# An antibody Fv against a DUF309 domain-containing protein

The starting design is an antibody Fv that lies across several helices and an acidic loop of its target, a DUF309 domain-containing protein.

Target sequence: MRSEQDLFHELSYYTLSHPDPSFIHQHIVDAFAAQRADGKTKRIALTFALVGLYLHLEKGYTGRRVQLAHMEMARKKRDWPAIELPDERGDVTVSDVLAAPPGAERDSMIDTWCASVWGAYKQSHAQIARLARDMLE

Starting design: VH: EVQLVQSGAEVKKPGASVKVSCKASGYDITTHWMHWVRQAPGQGLEWIGYIYVYNGKTTYARKFQGRVTMTADTSTSTVYMELSSLRSEDTAVYYCARRGYQGGRGRWYWGQGTLVTVSS VL: DVQVTQSPSSLSASVGDRVTITCRSSQSYNPIIASLNLSWYLHKPGKAPQLLIYEASFRASGVPDRFSGSGSGTDFTLTISSLQPEDFATYYCQQYYLLRLTFGQGTKVEIK

Predicted complex (target, then binder):
């Protein structure tokens, strides 16, 4: 049985093996990191993942623009907040994404995965939105 | 603990509509898909469709396109399935069901079922 | 659309018998992923479906050892090693694919 890490590596190959000016790969990194976060996950890693999901899903950022936002955040702040981990991390996984055929269907399932993970962190939405505003304006 | 509690049995005439409710507790309904499944007497289980409560997106099985509408009321943690233009073949037990993902293992939670009888 | 074909449609058996039910999925594009989303259910009239097996081979919590699942790719099997009186029911395989549920036609296990 293949691990979710192995499936994520397969999906990473898919997102990285073609030119992609919008850089969809950033979105799968953020979804995977937030979904698999645990007590050992560094605050910066979870914060950046959740800000990335917020910017993509609520502000329409491409993955490239999320990358640029992450770089700006890294320059400005060194203390990252504690974010409460939800009991369930969304209904959609990397497995569901890979079940979709390559192309438009798989790309649509990537967004569905992102939405599922972001939705699981609903209690943190206001916190993440405030942080993004404070740091990127 | 996740619980899905459905509305009571209904008797309807052909051509009417029925709206079945599924009240959820133990989780936030906006974070999950809710599926509907039915079983007619002597028949197998049949998927009707889903709603993703977070954004209201619905997908319906081809057989039910045009006759089914799924909605949610987040203030009461309740999901609804409405089936219109009822026929006798729509007599069935209707179930809500939710997939969960915790600890890397898929699970399914089911409501207790709602009998809808369509008869003259 | 994914189709799931189950056989047999019914069978008669006695307590203590070994029962085997098969399920074939039309989903072939990624057979490893297909098995990760294949489940088996027990269903009795008036009750919600009861999950027996998930991810093709794992028993759900509280499900007795006599139930086992196997298979991969497109072909899957539920085995009841020694049928008990409470096991007379209808059994369904279920494929979850692209957020859609597909059920097999069901296998009714009746007392001989």
């Amino acid at each position: 049985m293949r691990s979710e890490q192995d499936l994520f590596h397969e999906l990473s190959y898919y997102t990285l093996s073609h030119p992609d000016p919008s850089f969809i790969h950033q979105h799968i990194v953020d979804a995977f990191a937030a979904q698999r976060a645990d007590g050992k996950t560094k605050r910066i890693a979870l914060t950046f993942a959740l800000v990335g999901l917020y910017l993509h899903l609520e502000k329409g950022y491409t993955g490239r623009r999320v990358q640029l936002a992450h770089m700006e955040m890294a320059r400005k702040k060194r203390d990252w907040p504690a974010i409460e981990l939800p009991d369930e991390r969304g209904d959609v996984t990397v497995s569901d994404v890979l079940a979709a055929p390559p192309g438009a269907e798989r790309d649509s399932m990537i967004d569905t995965w992102c939405a599922s993970v972001w939705g699981a962190y609903k209690q943190s939405h206001a916190q993440i939105a405030r942080l993004a505003r404070d740091m990127l304006e | 603990e996740v619980q899905l509690v459905q509305s009571g049995a209904e008797v309807k005439k052909p051509g009417a509509s029925v709206k079945v409710s599924c009240k959820a507790s133990g989780y936030d309904i906006t974070t999950h898909w809710m599926h509907w499944v039915r079983q007619a007497p002597g028949q197998g289980l049949e998927w009707i469709g889903y709603i993703y409560v977070y954004n209201g997106k619905t997908t319906y099985a081809r057989k039910f396109q045009g006759r089914v509408t799924m909605t949610a009321d987040t203030s009461t943690s309740t999901v609804y399935m409405e089936l219109s233009s009822l026929r006798s073949e729509d007599t069935a037990v209707y179930y809500c069901a939710r997939r969960g993902y915790q600890g890397g293992r898929g699970r399914w939670y089911w409501g207790q079922g709602t009998l809808v009888t369509v008869s003259s | 659309d994914v189709q799931v074909t189950q056989s047999p449609s019914s069978l008669s058996a006695s307590v203590g018998d070994r029962v085997t039910i098969t399920c074939r999925s039309s989903q072939s594009y990624n057979p490893i992923i297909a098995s990760l989303n294949l489940s088996w259910y027990l269903h009795k009239p008036g009750k919600a479906p009861q999950l027996l097996i998930y991810e093709a081979s794992f028993r759900a919590s509280g499900v007795p050892d006599r139930f086992s699942g196997s298979g991969s790719g497109t072909d899957f099997t539920l085995t009841i090693s020694s049928l008990q009186p409470e096991d007379f029911a209808t059994y369904y395989c279920q494929q979850y694919y692209l957020l859609r549920l597909t059920f097999g036609q069901g296998t009714k296990v009746e007392i001989k």

Numbering is sequential along each chain. H: and L: mark the binder's heavy and light chains, and target residues have no prefix. All structures and binding effects here come from computation, not measurement.

The heavy chain meets the acidic stretch. H:Arg98 forms a salt bridge with Glu88, H:Arg99 forms another with Asp96, and H:Trp33 lies against Asp91 and Val92. H:Tyr101 hydrogen-bonds to Glu4. The light chain makes mostly nonpolar contacts, including those with Leu7, Ala99 and Met109.

## The heavy chain around Gly119 and Lys122

With phenylalanine in place of H:Tyr54, the target is predicted to be engaged about as well as by the starting design, which remains the incumbent, or best design so far. The ring keeps its contact with Gly119 but loses His125, suggesting that the hydroxyl adds little.

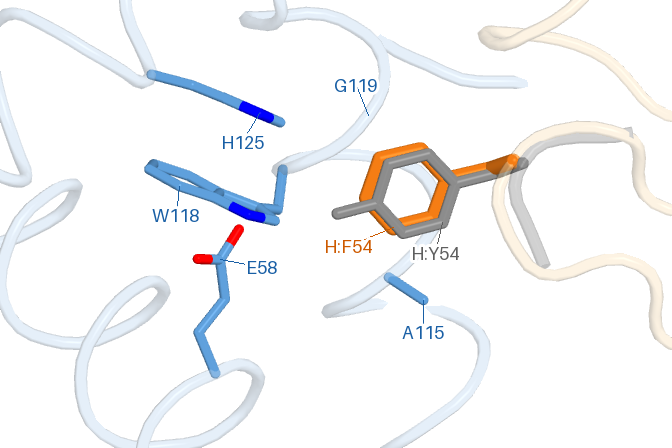
Phenylalanine (orange) in place of H:Tyr54 (gray), with target residues including Gly119 and His125 in blue. Only one of the repeated predictions is pictured each time, with dashes for its possible hydrogen bonds; some don't hold up in repeat predictions, and the text doesn't count them.

The variant with isoleucine in place of H:Thr31 and histidine in place of H:Arg99 is computed to bind less tightly than the incumbent. The threonine touched Gly119 and Ala120, while the arginine held Asp96 and the Asp91 backbone. The variant cannot be placed reliably on the target. Losing the salt bridge is a plausible cause, but either swap could be responsible.

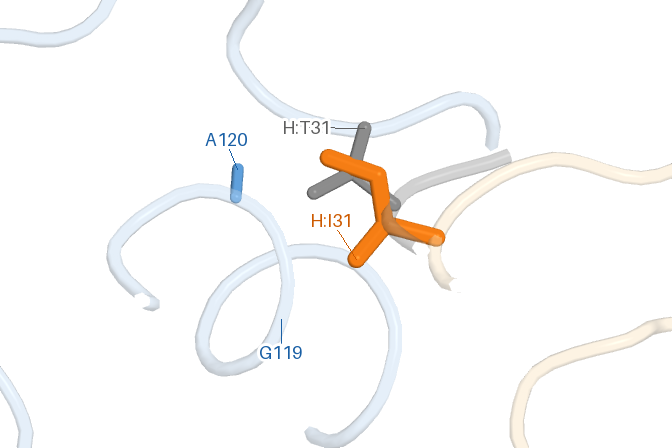
Isoleucine in place of H:Thr31, with Gly119 and Ala120.

Lysine in place of H:Asp28 is classed as lowering predicted affinity. The aspartate paired with Lys122, so the swap may turn attraction into repulsion, although there is no dependable pose to confirm this.

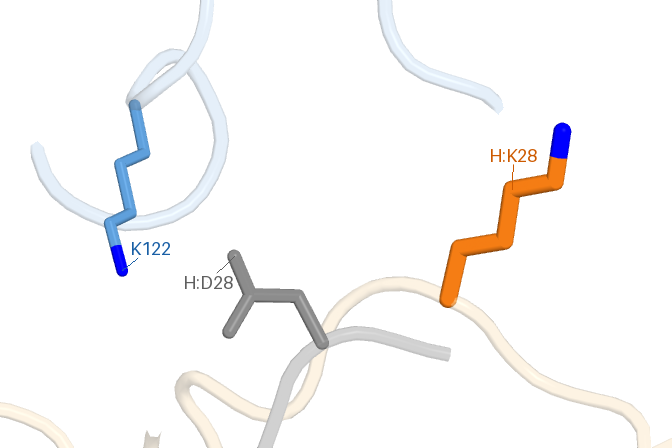
Lysine in place of H:Asp28, overlaid on the earlier design's pose beside Lys122.

## CDR-L3 beside Met109

The modelled outcome of phenylalanine in place of L:Leu99 is a large improvement in engagement. Leucine reached only Met109, whereas the ring also lies against Val92 and Asp96, probably filling this partly nonpolar space more completely. Elsewhere, hydrogen bonds form from H:Tyr109 to Glu88 and from L:Asn37 to Ser95, while H:Thr30 loses its bond to Lys122. This variant becomes the incumbent.

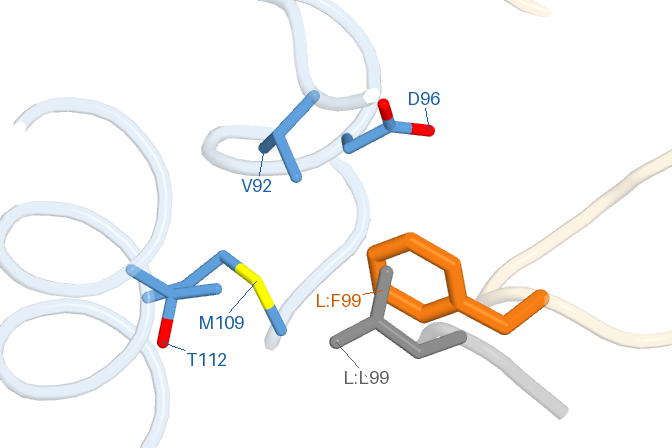
Phenylalanine in place of L:Leu99, with Val92, Asp96, Met109 and Thr112.

## CDR-H3 along the acidic loop

With asparagine in place of H:Gly106, binding is expected to be enhanced. Glycine had no stable contact and asparagine only grazes Thr93, so direct contact explains little. The effect may be indirect, through the shape of CDR-H3: H:Tyr101 gains a hydrogen bond to Arg36, and H:Arg99 settles against Asp91. The swap is carried forward.

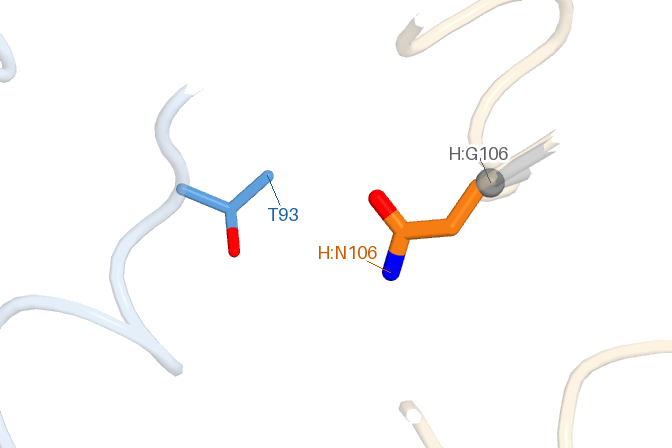
Asparagine in place of H:Gly106, with Thr93.

With serine in place of H:Gln102, predicted engagement roughly matches the incumbent's. Packing against Glu88 gives way to a hydrogen bond with the Asp87 backbone, apparently an even trade.

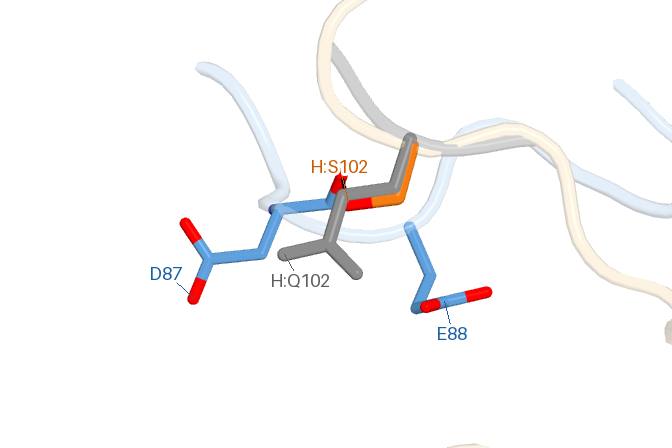
Serine in place of H:Gln102, with Asp87 and Glu88.

The variant with isoleucine in place of H:Gln102 is modelled to bind about as tightly as the incumbent. Isoleucine touches Asp87 as well as Glu88, to no clear benefit. The position seems to tolerate both polar and nonpolar side chains, and glutamine stays.

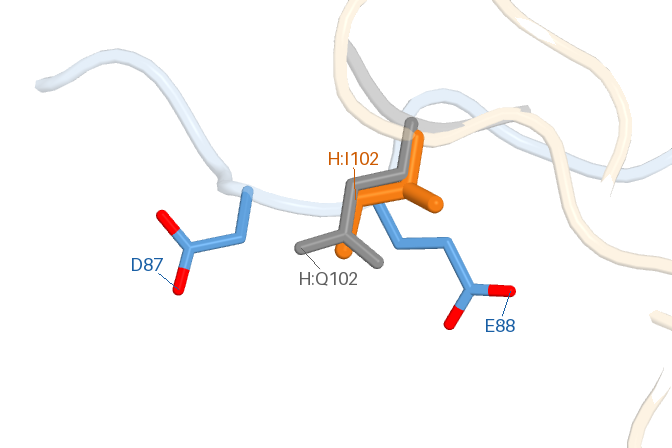
Isoleucine in place of H:Gln102, with Asp87 and Glu88.

Tyrosine in place of H:Gly104 is rated as preserving predicted affinity. Where glycine merely brushed Glu4, tyrosine rests on Arg36 and hydrogen-bonds to its backbone and to Asp38. The cost of stripping water from these groups may offset the new bonds. The incumbent stands.

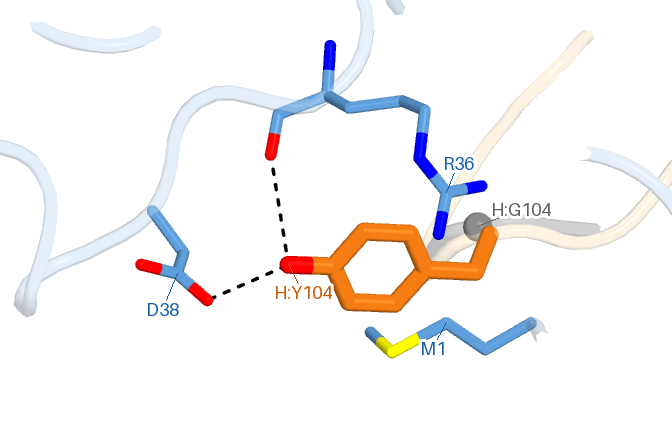
Tyrosine in place of H:Gly104, with Met1, Arg36 and Asp38.

The computed outcome of asparagine in place of H:Tyr101 is a loss of engagement. Tyrosine hydrogen-bonded to Glu4 and Arg36 while lying against Gln35, Arg89 and Thr93. Asparagine holds only Arg89 and Gly90, and is probably too short to link the target's loop to its helices. Tyrosine stays.

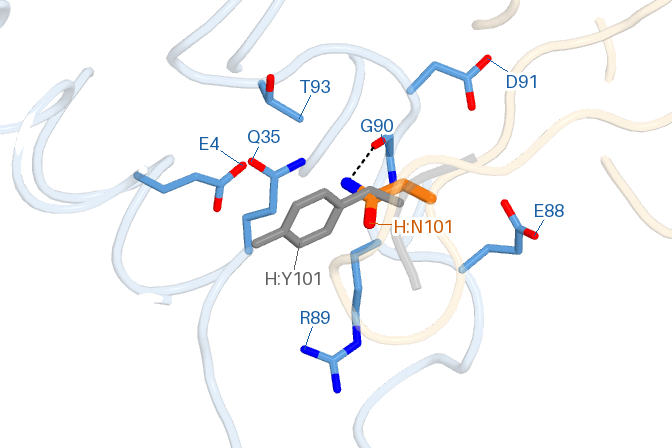
Asparagine in place of H:Tyr101, with residues including Glu4, Gln35, Arg89, Gly90 and Thr93.

With tyrosine in place of H:Arg99, binding is predicted to be sharply reduced. In the incumbent, this arginine forms salt bridges with both Asp91 and Asp96, which a neutral ring cannot do. No trustworthy pose emerges, but both variants that replace this arginine fare worse, suggesting that its charge and reach matter.

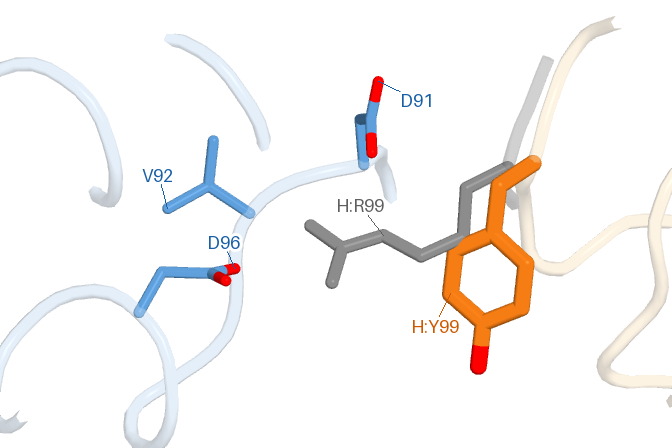
Tyrosine in place of H:Arg99, overlaid on the earlier design's pose with Asp91, Val92 and Asp96.

## Around Glu88 and CDR-L1

With lysine in place of H:Arg98 and threonine in place of L:Ile33, the target is predicted to be engaged less well than by the incumbent. Lysine keeps the salt bridge to Glu88, though H:Tyr109 loses its hydrogen bond there. Threonine touches Ser95 but gives up isoleucine's contacts with Leu7, Leu98 and Ala99. Uncovering that nonpolar patch is a likely cost, but the two swaps cannot be judged separately.

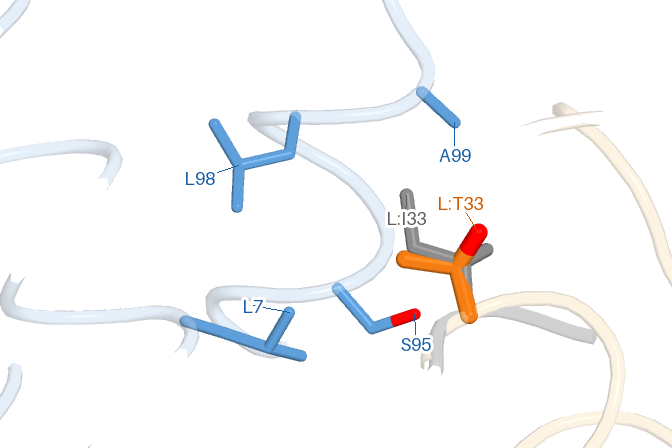
Threonine in place of L:Ile33, with Leu7, Ser95, Leu98 and Ala99.

The variant with isoleucine in place of H:Gly103 and tryptophan in place of H:Tyr109 is computed to bind about as tightly as the incumbent. Isoleucine, like glycine, hardly reaches Asp87, and tryptophan leans on Glu88 where tyrosine hydrogen-bonded to it. The added bulk brings no evident net gain, and neither swap is kept.

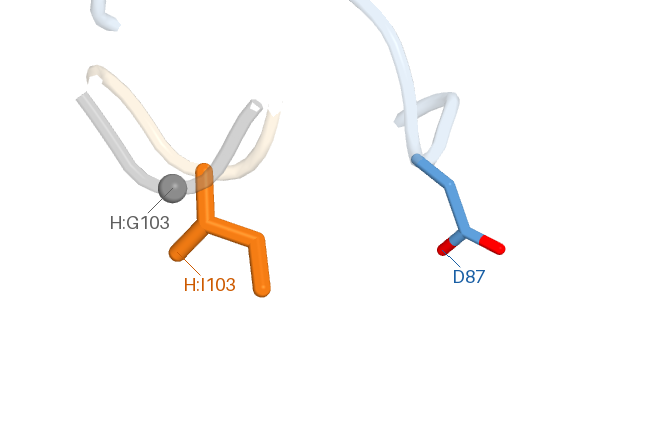
Isoleucine in place of H:Gly103, with Asp87.

The pairing of serine in place of H:Gly100 with tyrosine in place of L:Asn30 is predicted to be affinity-lowering. Serine turns a faint contact with Glu88 into a hydrogen bond, while tyrosine, like asparagine, only skims the surface around Glu10. The Asp91 salt bridge passes from H:Arg99 to H:Arg98, and L:Asn37 loses its bond to Ser95. This rearrangement may outweigh the new bond, though which swap drives it is unclear.

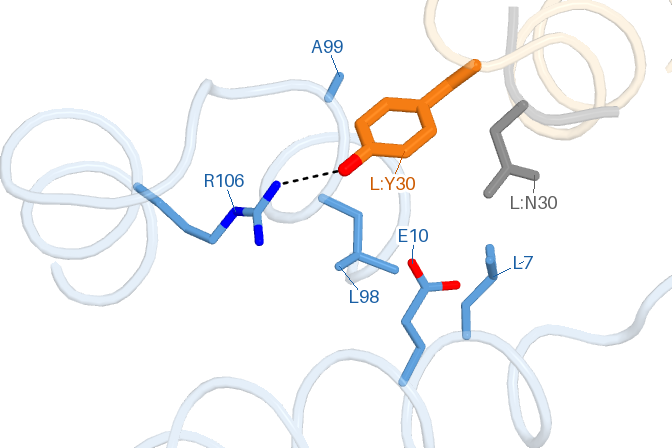
Tyrosine in place of L:Asn30, with Leu7, Glu10, Leu98, Ala99 and Arg106.

The modelled outcome of serine in place of H:His32 together with histidine in place of L:Asn30 is improved engagement. H:Ser32 hydrogen-bonds to Asp91, where the old histidine simply rested against Gly90 and Asp91. L:His30 hydrogen-bonds to Glu10, which asparagine scarcely reached. Each offers a donor to a carboxylate, so either or both may help, and both are kept.

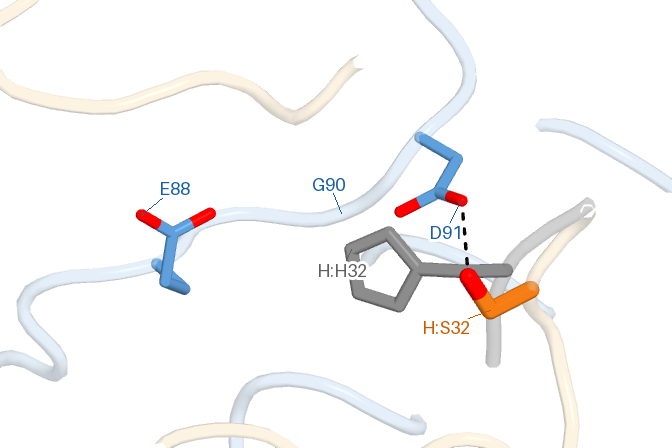
Serine in place of H:His32, with Glu88, Gly90 and Asp91.

## The whole interface

The best design of the series carries L:Phe99, H:Asn106, H:Ser32 and L:His30. It is predicted to bind far better than the starting design, and its interface is modelled with confidence.

Final design: VH: EVQLVQSGAEVKKPGASVKVSCKASGYDITTSWMHWVRQAPGQGLEWIGYIYVYNGKTTYARKFQGRVTMTADTSTSTVYMELSSLRSEDTAVYYCARRGYQGGRNRWYWGQGTLVTVSS VL: DVQVTQSPSSLSASVGDRVTITCRSSQSYHPIIASLNLSWYLHKPGKAPQLLIYEASFRASGVPDRFSGSGSGTDFTLTISSLQPEDFATYYCQQYYLFRLTFGQGTKVEIK

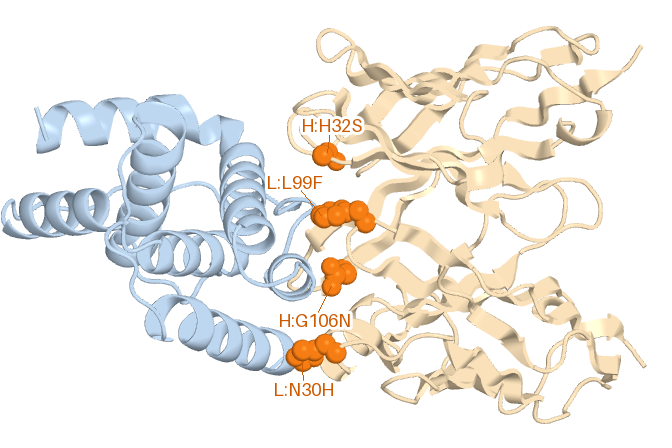
The final complex, with the target in pale blue, the binder in pale orange and side chains that differ from the start as orange spheres.

The predictions favor a binder that meets Glu88, Asp91 and Asp96 with positive charge, through H:Arg98 and especially H:Arg99. They favor a long, hydrogen-bonding aromatic, H:Tyr101, between the target's loop and helices, and a broad nonpolar ring, L:Phe99, against Val92 and Met109. H:Asn106 is preferred to glycine despite making little contact. Paired swaps give more tentative support to hydrophobic L:Ile33 against Leu7 and Leu98, and to the donors H:Ser32 and L:His30 facing Asp91 and Glu10.

They argue against replacing H:Arg99 with a neutral ring, shortening H:Tyr101 or reversing the charge of H:Asp28. The swaps tried at H:Tyr54, H:Gln102 and H:Gly104 make little predicted difference, even when they add contacts.